The starting design is a 65-residue minibinder against the VirK protein of Xanthomonas.

Target: MKHAHYRAIAFVMLSHIAVAADARDTLSALASATPLQATYADETPRGLSQVVLGRQRIVFGNANVELVTRYQGTLKTHPRADEDFFSNTMDGADLYSVTNRNDEGFRKLGSSHIRSVALLRETDAQGAASLVLCLSDYEDLNHYFYKDRTFTTCTRFSLGKGALALPHEPGASVR

Starting design: MTKEEFNKVMDDFKEYAIEVTGEPLSAYDAFSIREEASKREKFKKLTPEELLEKIKESFLKYIKR

The two are predicted to dock like this:
Amino acid sequence: MKHAHYRAIAFVMLSHIAVAADARDTLSALASATPLQATYADETPRGLSQVVLGRQRIVFGNANVELVTRYQGTLKTHPRADEDFFSNTMDGADLYSVTNRNDEGFRKLGSSHIRSVALLRETDAQGAASLVLCLSDYEDLNHYFYKDRTFTTCTRFSLGKGALALPHEPGASVR
Amino acid sequence: MTKEEFNKVMDDFKEYAIEVTGEPLSAYDAFSIREEASKREKFKKLTPEELLEKIKESFLKYIKR
Repeated sequence: MKHAHYRAIAFVMLSHIAVAADARDTLSALASATPLQATYADETPRGLSQVVLGRQRIVFGNANVELVTRYQGTLKTHPRADEDFFSNTMDGADLYSVTNRNDEGFRKLGSSHIRSVALLRETDAQGAASLVLCLSDYEDLNHYFYKDRTFTTCTRFSLGKGALALPHEPGASVR
Repeated sequence: MTKEEFNKVMDDFKEYAIEVTGEPLSAYDAFSIREEASKREKFKKLTPEELLEKIKESFLKYIKR
């Protein structure tokens, strides 16, 4: 009897570890040694135009700047359906805090006070997948201020085919 | 249009969105509008006044969905 309970406990612990290893957040799902290139590289500041994603870090290769990240939560997603300014589908959106400091390096990205990153997975009307990476001085990117005191910059990166397909049930509820 | 004119259109729309919804635009909505307005040829050739009206029209449909 006690051996069965230990096996059940071990399975539950392994299930929780597998869920963490199965990671639902965007960095864990897209972590790769392969750099991503900005979709509009000619219109993107060079320091922001290439990234390598790790599970707990983002490296801007052209600026030689690393952000150490900690997952904070998932932002609300919703389909977009018009032909003009809201034509992309948001397939997932995650918020991360930036836990390291690098005043000179972060200034190369646009602000020495970068505190957060949002990663938004998108599909355009033609089915092409992209990642939108937003840097901000504030931790809450859902409340965006246009005044001089707020830094927010977003860059779109091209993803390969199938890059938005998560290992299991992408977009599933908390379950 | 000039970069200054484009930025004014974006700023004017942000104020309009607050007036209509009572809330500031999210950073993502602002980015989406700016990205589409700057990259798509059908929008790049509009006057500032035409662009602003197009953005308002699209936004009103968006918030009613």

The binder's second helix lies across the target's strands, with its Tyr28 against target Met90, Leu120 and Glu122, and its Phe31 against target Val132, Cys154 and Arg156. Its second and third helices and the connection between them surround a target loop bearing Phe85 and Phe86. All structures and changes in binding here come from computation, not experiment.

## Position 40

Q: What does p.Arg40Gln do to the binder?

A: Predicted affinity falls. The binder's loop arginine hydrogen-bonds to the backbone of target Glu83 and Asp84, whereas the shorter, neutral glutamine only leans on target Phe85. The binder also moves, and its Ser32 loses a hydrogen bond to that phenylalanine's backbone. The starting design stays.

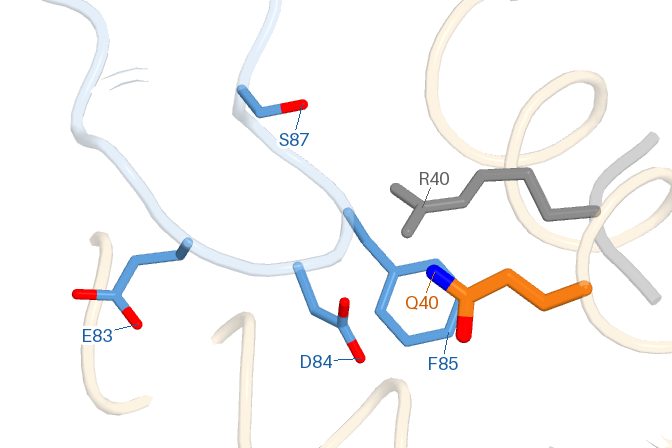
Position 40 with p.Arg40Gln, old side chain gray and new orange, and target Glu83, Asp84, Phe85 and Ser87 in blue. These views use one predicted model apiece and draw its polar contacts as dashes; some don't hold up in repeat predictions, and the text doesn't count them.

## Position 15

Q: How does p.Glu15Arg fare?

A: The candidate is far less likely to bind, by the model, and has no reliable placement. Binder Glu15, in the first helix, has no lasting target contact, so contacts don't explain this. Reversing its charge may disturb the fold or the surrounding electrostatics.

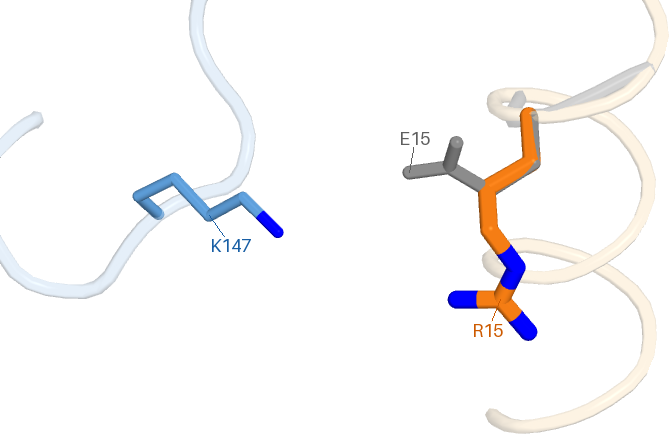
The p.Glu15Arg variant laid onto the earlier pose, with target Lys147.

## Positions 27 and 39

Q: What comes of p.Ala27Asp + p.Lys39Tyr?

A: Predicted affinity falls sharply, leaving no trustworthy complex. In the second helix, binder Ala27 grazes target Thr152 and binder Lys39 rests on target Tyr40. Either the added charge or the bulky ring could be responsible.

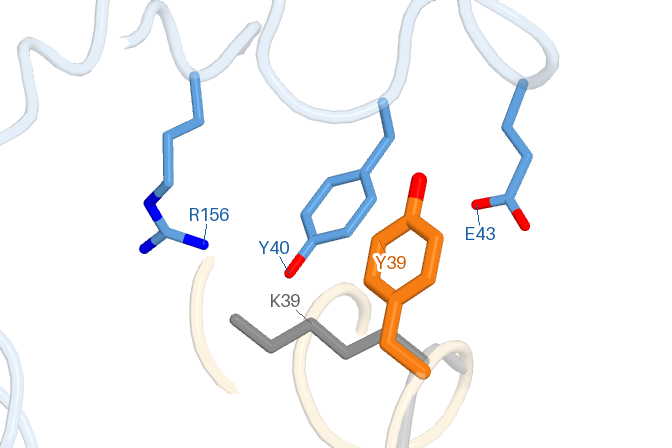
The p.Lys39Tyr replacement laid onto the earlier pose, with target Tyr40, Glu43 and Arg156.

## Positions 39 and 43

Q: And p.Lys39Met + p.Phe43Ile?

A: This pair is predicted to bind much more weakly, and its position is uncertain. Methionine removes the charge beside target Tyr40, while isoleucine replaces a binder ring that covers target Asp84 and Phe85. Their effects cannot be separated.

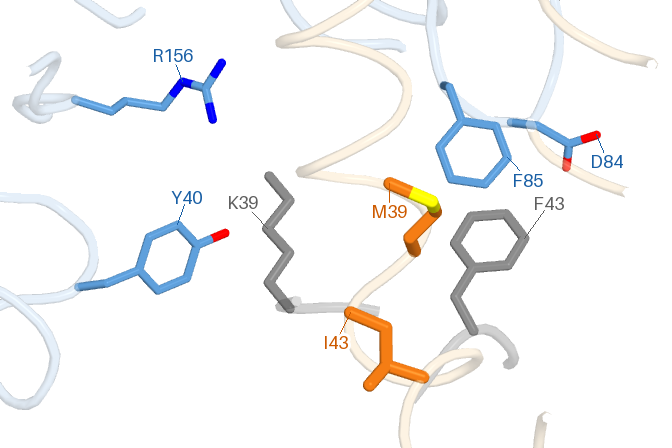
The p.Lys39Met + p.Phe43Ile variant laid onto the earlier pose, with target Tyr40, Asp84, Phe85 and Arg156.

## Positions 38 and 59

Q: Where does p.Ser38Asn + p.Phe59Tyr lead?

A: Predicted affinity rises. Binder Asn38 brushes target Glu43, where serine had no steady partner, and binder Tyr59 keeps an aromatic ring against target Phe86. Binder Ser32 now touches that phenylalanine too, and binder Ser58 gains a hydrogen bond to the backbone of target Phe85. A snugger fit around the loop may explain the gain, though neither replacement can claim it alone. Both enter the best design so far.

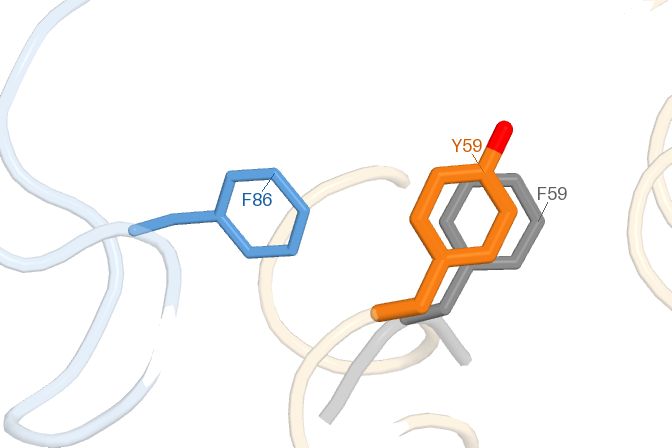
The p.Phe59Tyr replacement with target Phe86.

## Positions 32 and 58

Q: What happens with p.Ser32Tyr + p.Ser58Asn?

A: The candidate is less likely to bind, by the model. Both binder serines hydrogen-bond to the backbone of target Phe85, and neither successor does. As the binder moves, its new Tyr32 bonds to target Glu122, but its Tyr28 loses hold of that glutamate and target Met90. One tyrosine seems to displace the other.

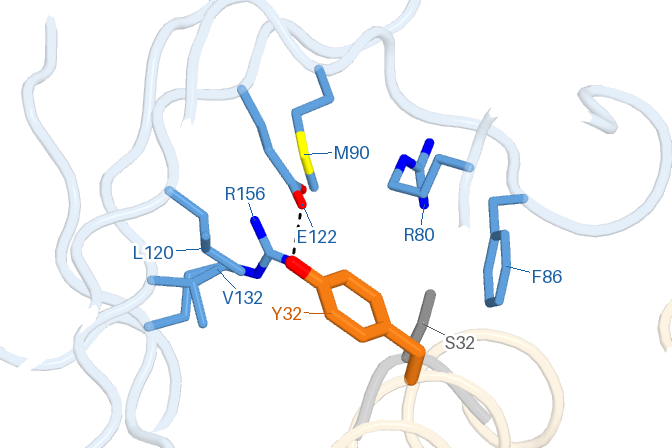
The p.Ser32Tyr replacement with target Phe86, Met90, Leu120 and Glu122 among the residues drawn.

## Position 43

Q: What is the effect of p.Phe43Leu?

A: Predicted affinity falls steeply. Leucine keeps no steady target contact where the binder's phenylalanine covered target Asp84 and Phe85, and the binder slides, freeing its Ser32 from the loop. Together with the earlier isoleucine, this suggests that the ring's reach and flat face matter beyond hydrophobicity.

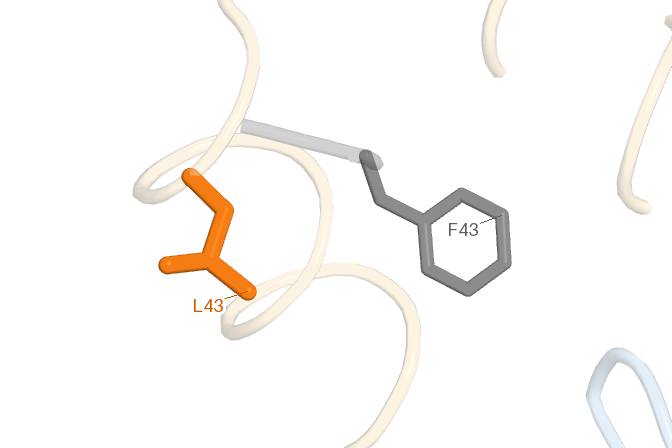
The p.Phe43Leu replacement, with the old binder laid onto the new pose and no target residue near enough to draw.

## Position 36

Q: How does p.Glu36Ala compare?

A: It is predicted to bind more tightly. Alanine still touches target Phe85, and binder Glu35 now lies against target Arg156, its salt-bridge partner. Removing a negative charge near an acidic loop probably helps, and alanine suits a helix. The replacement joins the best design so far.

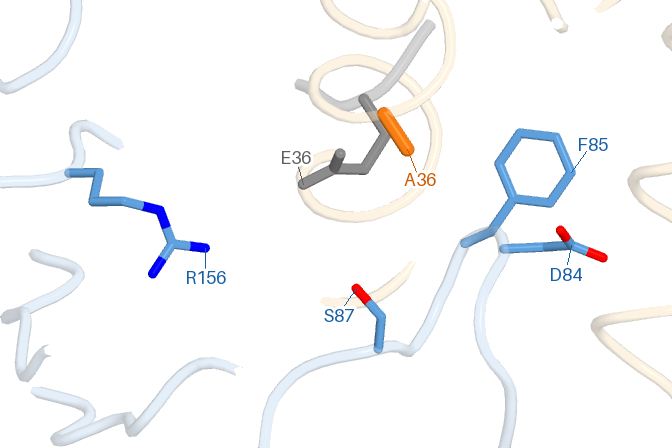
The p.Glu36Ala replacement with target Asp84, Phe85, Ser87 and Arg156.

## Position 31

Q: What follows from p.Phe31Glu?

A: Predicted affinity falls. The binder's phenylalanine spans target Val132, Cys154, Thr155 and Arg156. Glutamate forms a salt bridge with the arginine but abandons the rest, and the binder repositions. The ion pair apparently cannot repay the lost nonpolar contact.

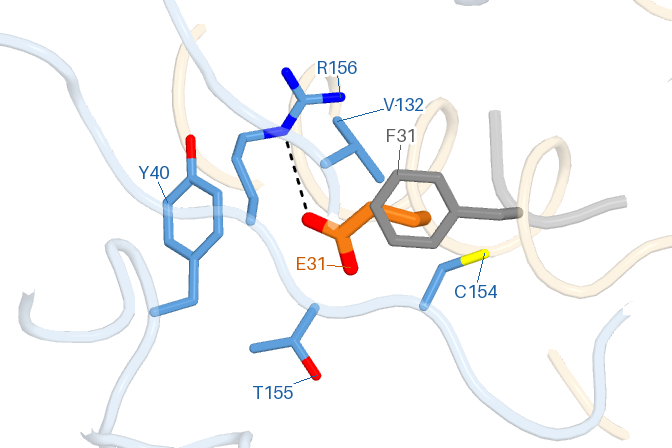
The p.Phe31Glu replacement with target Tyr40, Val132, Cys154, Thr155 and Arg156.

## Positions 29 and 62

Q: What about p.Asp29Glu + p.Tyr62Pro?

A: By the model, binding becomes far less likely. In a changed pose, binder Glu29 keeps contact with target Phe86 and adds a salt bridge to target Arg80. Proline, however, loses the binder tyrosine's contacts with target His78, Ala81 and Phe86, and may distort the third helix. It is the likelier cause, though untested alone.

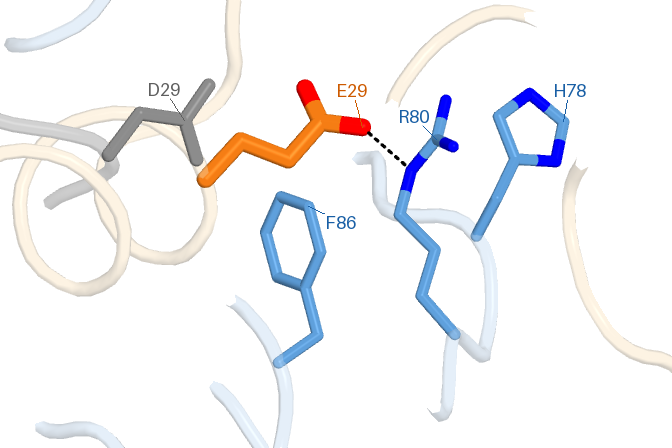
The p.Asp29Glu replacement with target His78, Arg80 and Phe86.

## Positions 29 and 33

Q: How does the binder respond to p.Asp29Asn + p.Ile33Asn?

A: Much weaker binding is predicted, with no dependable arrangement. Binder Asp29 touches target Phe86, and binder Ile33 touches both that ring and target Phe85. A polar amide plausibly serves these rings worse than isoleucine, but the charge lost at position 29 may also count.

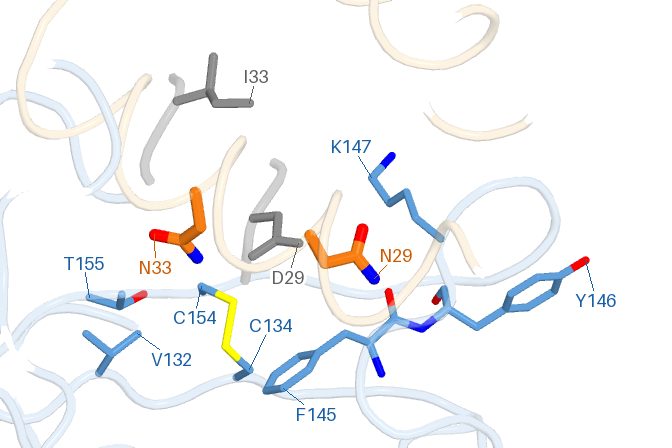
The p.Asp29Asn + p.Ile33Asn variant laid onto the earlier pose, with target residues including Val132, Phe145, Tyr146 and Cys154.

## Position 24

Q: What does p.Pro24Leu bring?

A: A large fall in predicted affinity. The binder's loop proline rests on target Tyr146, while leucine finds no lasting partner. The binder resettles, pulling its Tyr28 from target Leu120 and Glu122 and bringing its Lys39 near the like charge of target Arg156. Proline's rigidity may help position the second helix.

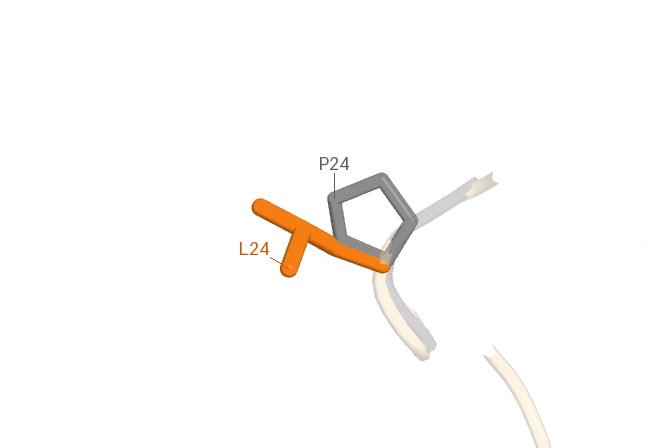
The p.Pro24Leu replacement, with the old binder laid onto the new pose and no target residue within drawing range.

## Position 40

Q: What does p.Arg40Gln do in the best design so far?

A: This time predicted affinity rises, and the replacement is kept. Arginine bonds to the backbone of target Glu83 and Asp84; glutamine retains the Asp84 bond, and the binder stays put. The contacts don't explain the gain itself, but the replacements adopted since the start may steady the interface enough to accommodate glutamine.

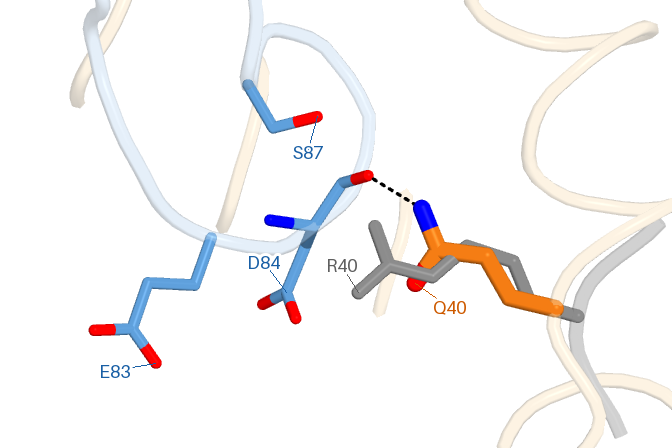
The p.Arg40Gln replacement with target Glu83, Asp84 and Ser87.

## Position 33

Q: How does p.Ile33Leu turn out?

A: The candidate is predicted to bind far more weakly. Leucine touches target Phe85 and Phe86 as isoleucine does, though binder Ser58 loses its hydrogen bond to the loop's backbone. That hardly explains so large a change; the exact branching may matter to the fit.

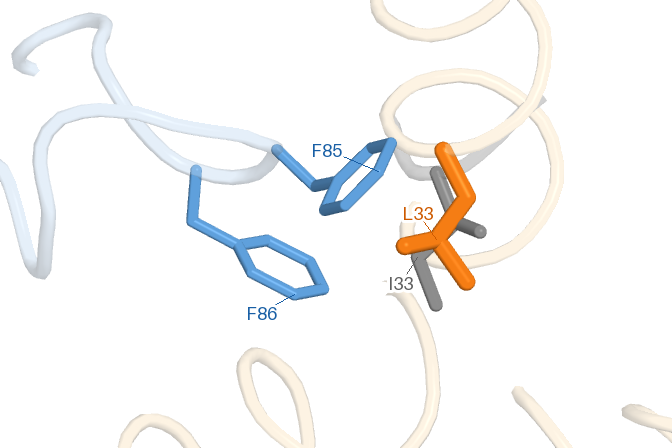
The p.Ile33Leu replacement with target Phe85 and Phe86.

## Position 36

Q: What results from p.Ala36Gly?

A: Predicted affinity falls a long way. Alanine's methyl group sits against target Phe85, while glycine only skims it and target Asp84. Binder Ser32 and Ser58 lose their bonds to the loop's backbone, and binder Leu51 leaves the ring. Glycine probably both opens a gap and loosens the helix.

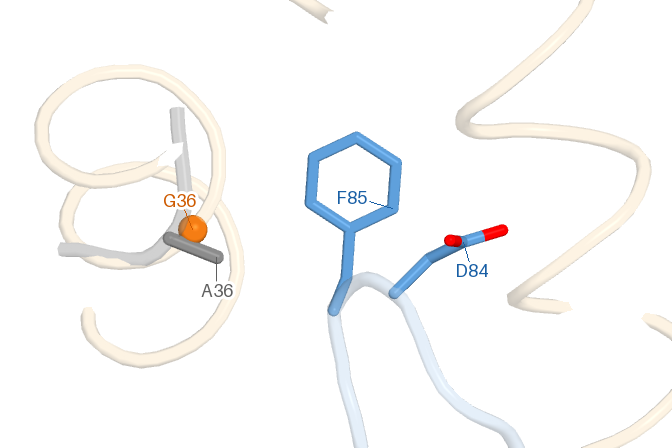
The p.Ala36Gly replacement with target Asp84 and Phe85.

## Position 27

Q: What does p.Ala27Asp do alone?

A: It makes binding much less likely, by the model. The binder's alanine fits against target Thr152, but aspartate only grazes that residue and target Thr153. The binder moves, and its Tyr28 slips from target Glu122. This spot seems to suit a small, uncharged side chain, which could also explain the earlier pairing with p.Lys39Tyr.

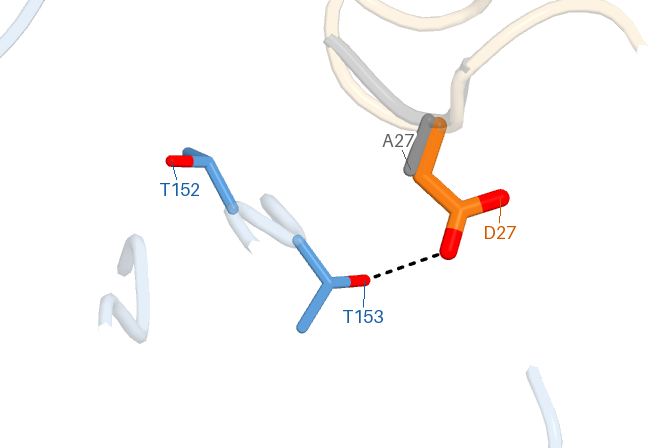
The p.Ala27Asp replacement, with the old binder laid onto the new pose, and target Thr152 and Thr153.

## What the target wants

The best design overall carries p.Glu36Ala + p.Ser38Asn + p.Arg40Gln + p.Phe59Tyr and is predicted to bind far more tightly than the start, with a confidently modelled interface.

Final design: MTKEEFNKVMDDFKEYAIEVTGEPLSAYDAFSIREAANKQEKFKKLTPEELLEKIKESYLKYIKR

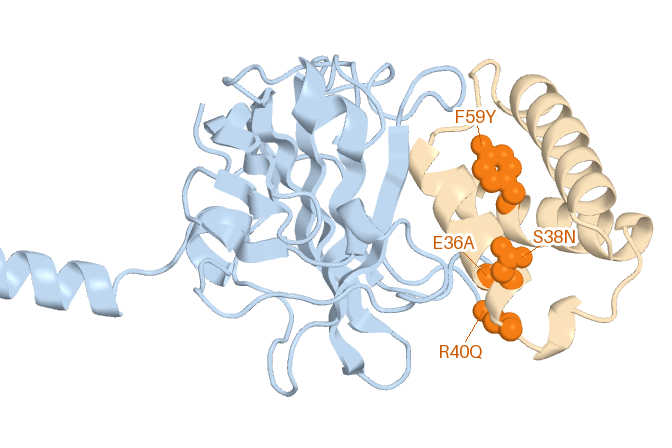
The final complex, target pale blue and binder pale orange, with side chains that differ from the start as orange spheres.

The predictions favor a close enclosure around target Phe85 and Phe86: isoleucine at binder position 33, alanine at 36, and aromatic rings at 43, 59 and 62. Binder Ser32 and Ser58 bond to that loop's backbone, as does Gln40, which is favored only alongside the other retained replacements.

Over the target's strands, the predictions favor binder Tyr28 against target Met90, Leu120 and Glu122, binder Phe31 on target Val132 and Cys154, and a small Ala27, with Pro24 preceding the helix. Binder Glu35 supplies a salt bridge to target Arg156.

They disfavor charge reversal at binder position 15, acids at 27, 31 or 36, glycine at 36, leucine at 24, 33 or 43, and enlarging both serines together. Above all, they suggest avoiding new salt bridges or hydrogen bonds that come at the expense of the existing fit.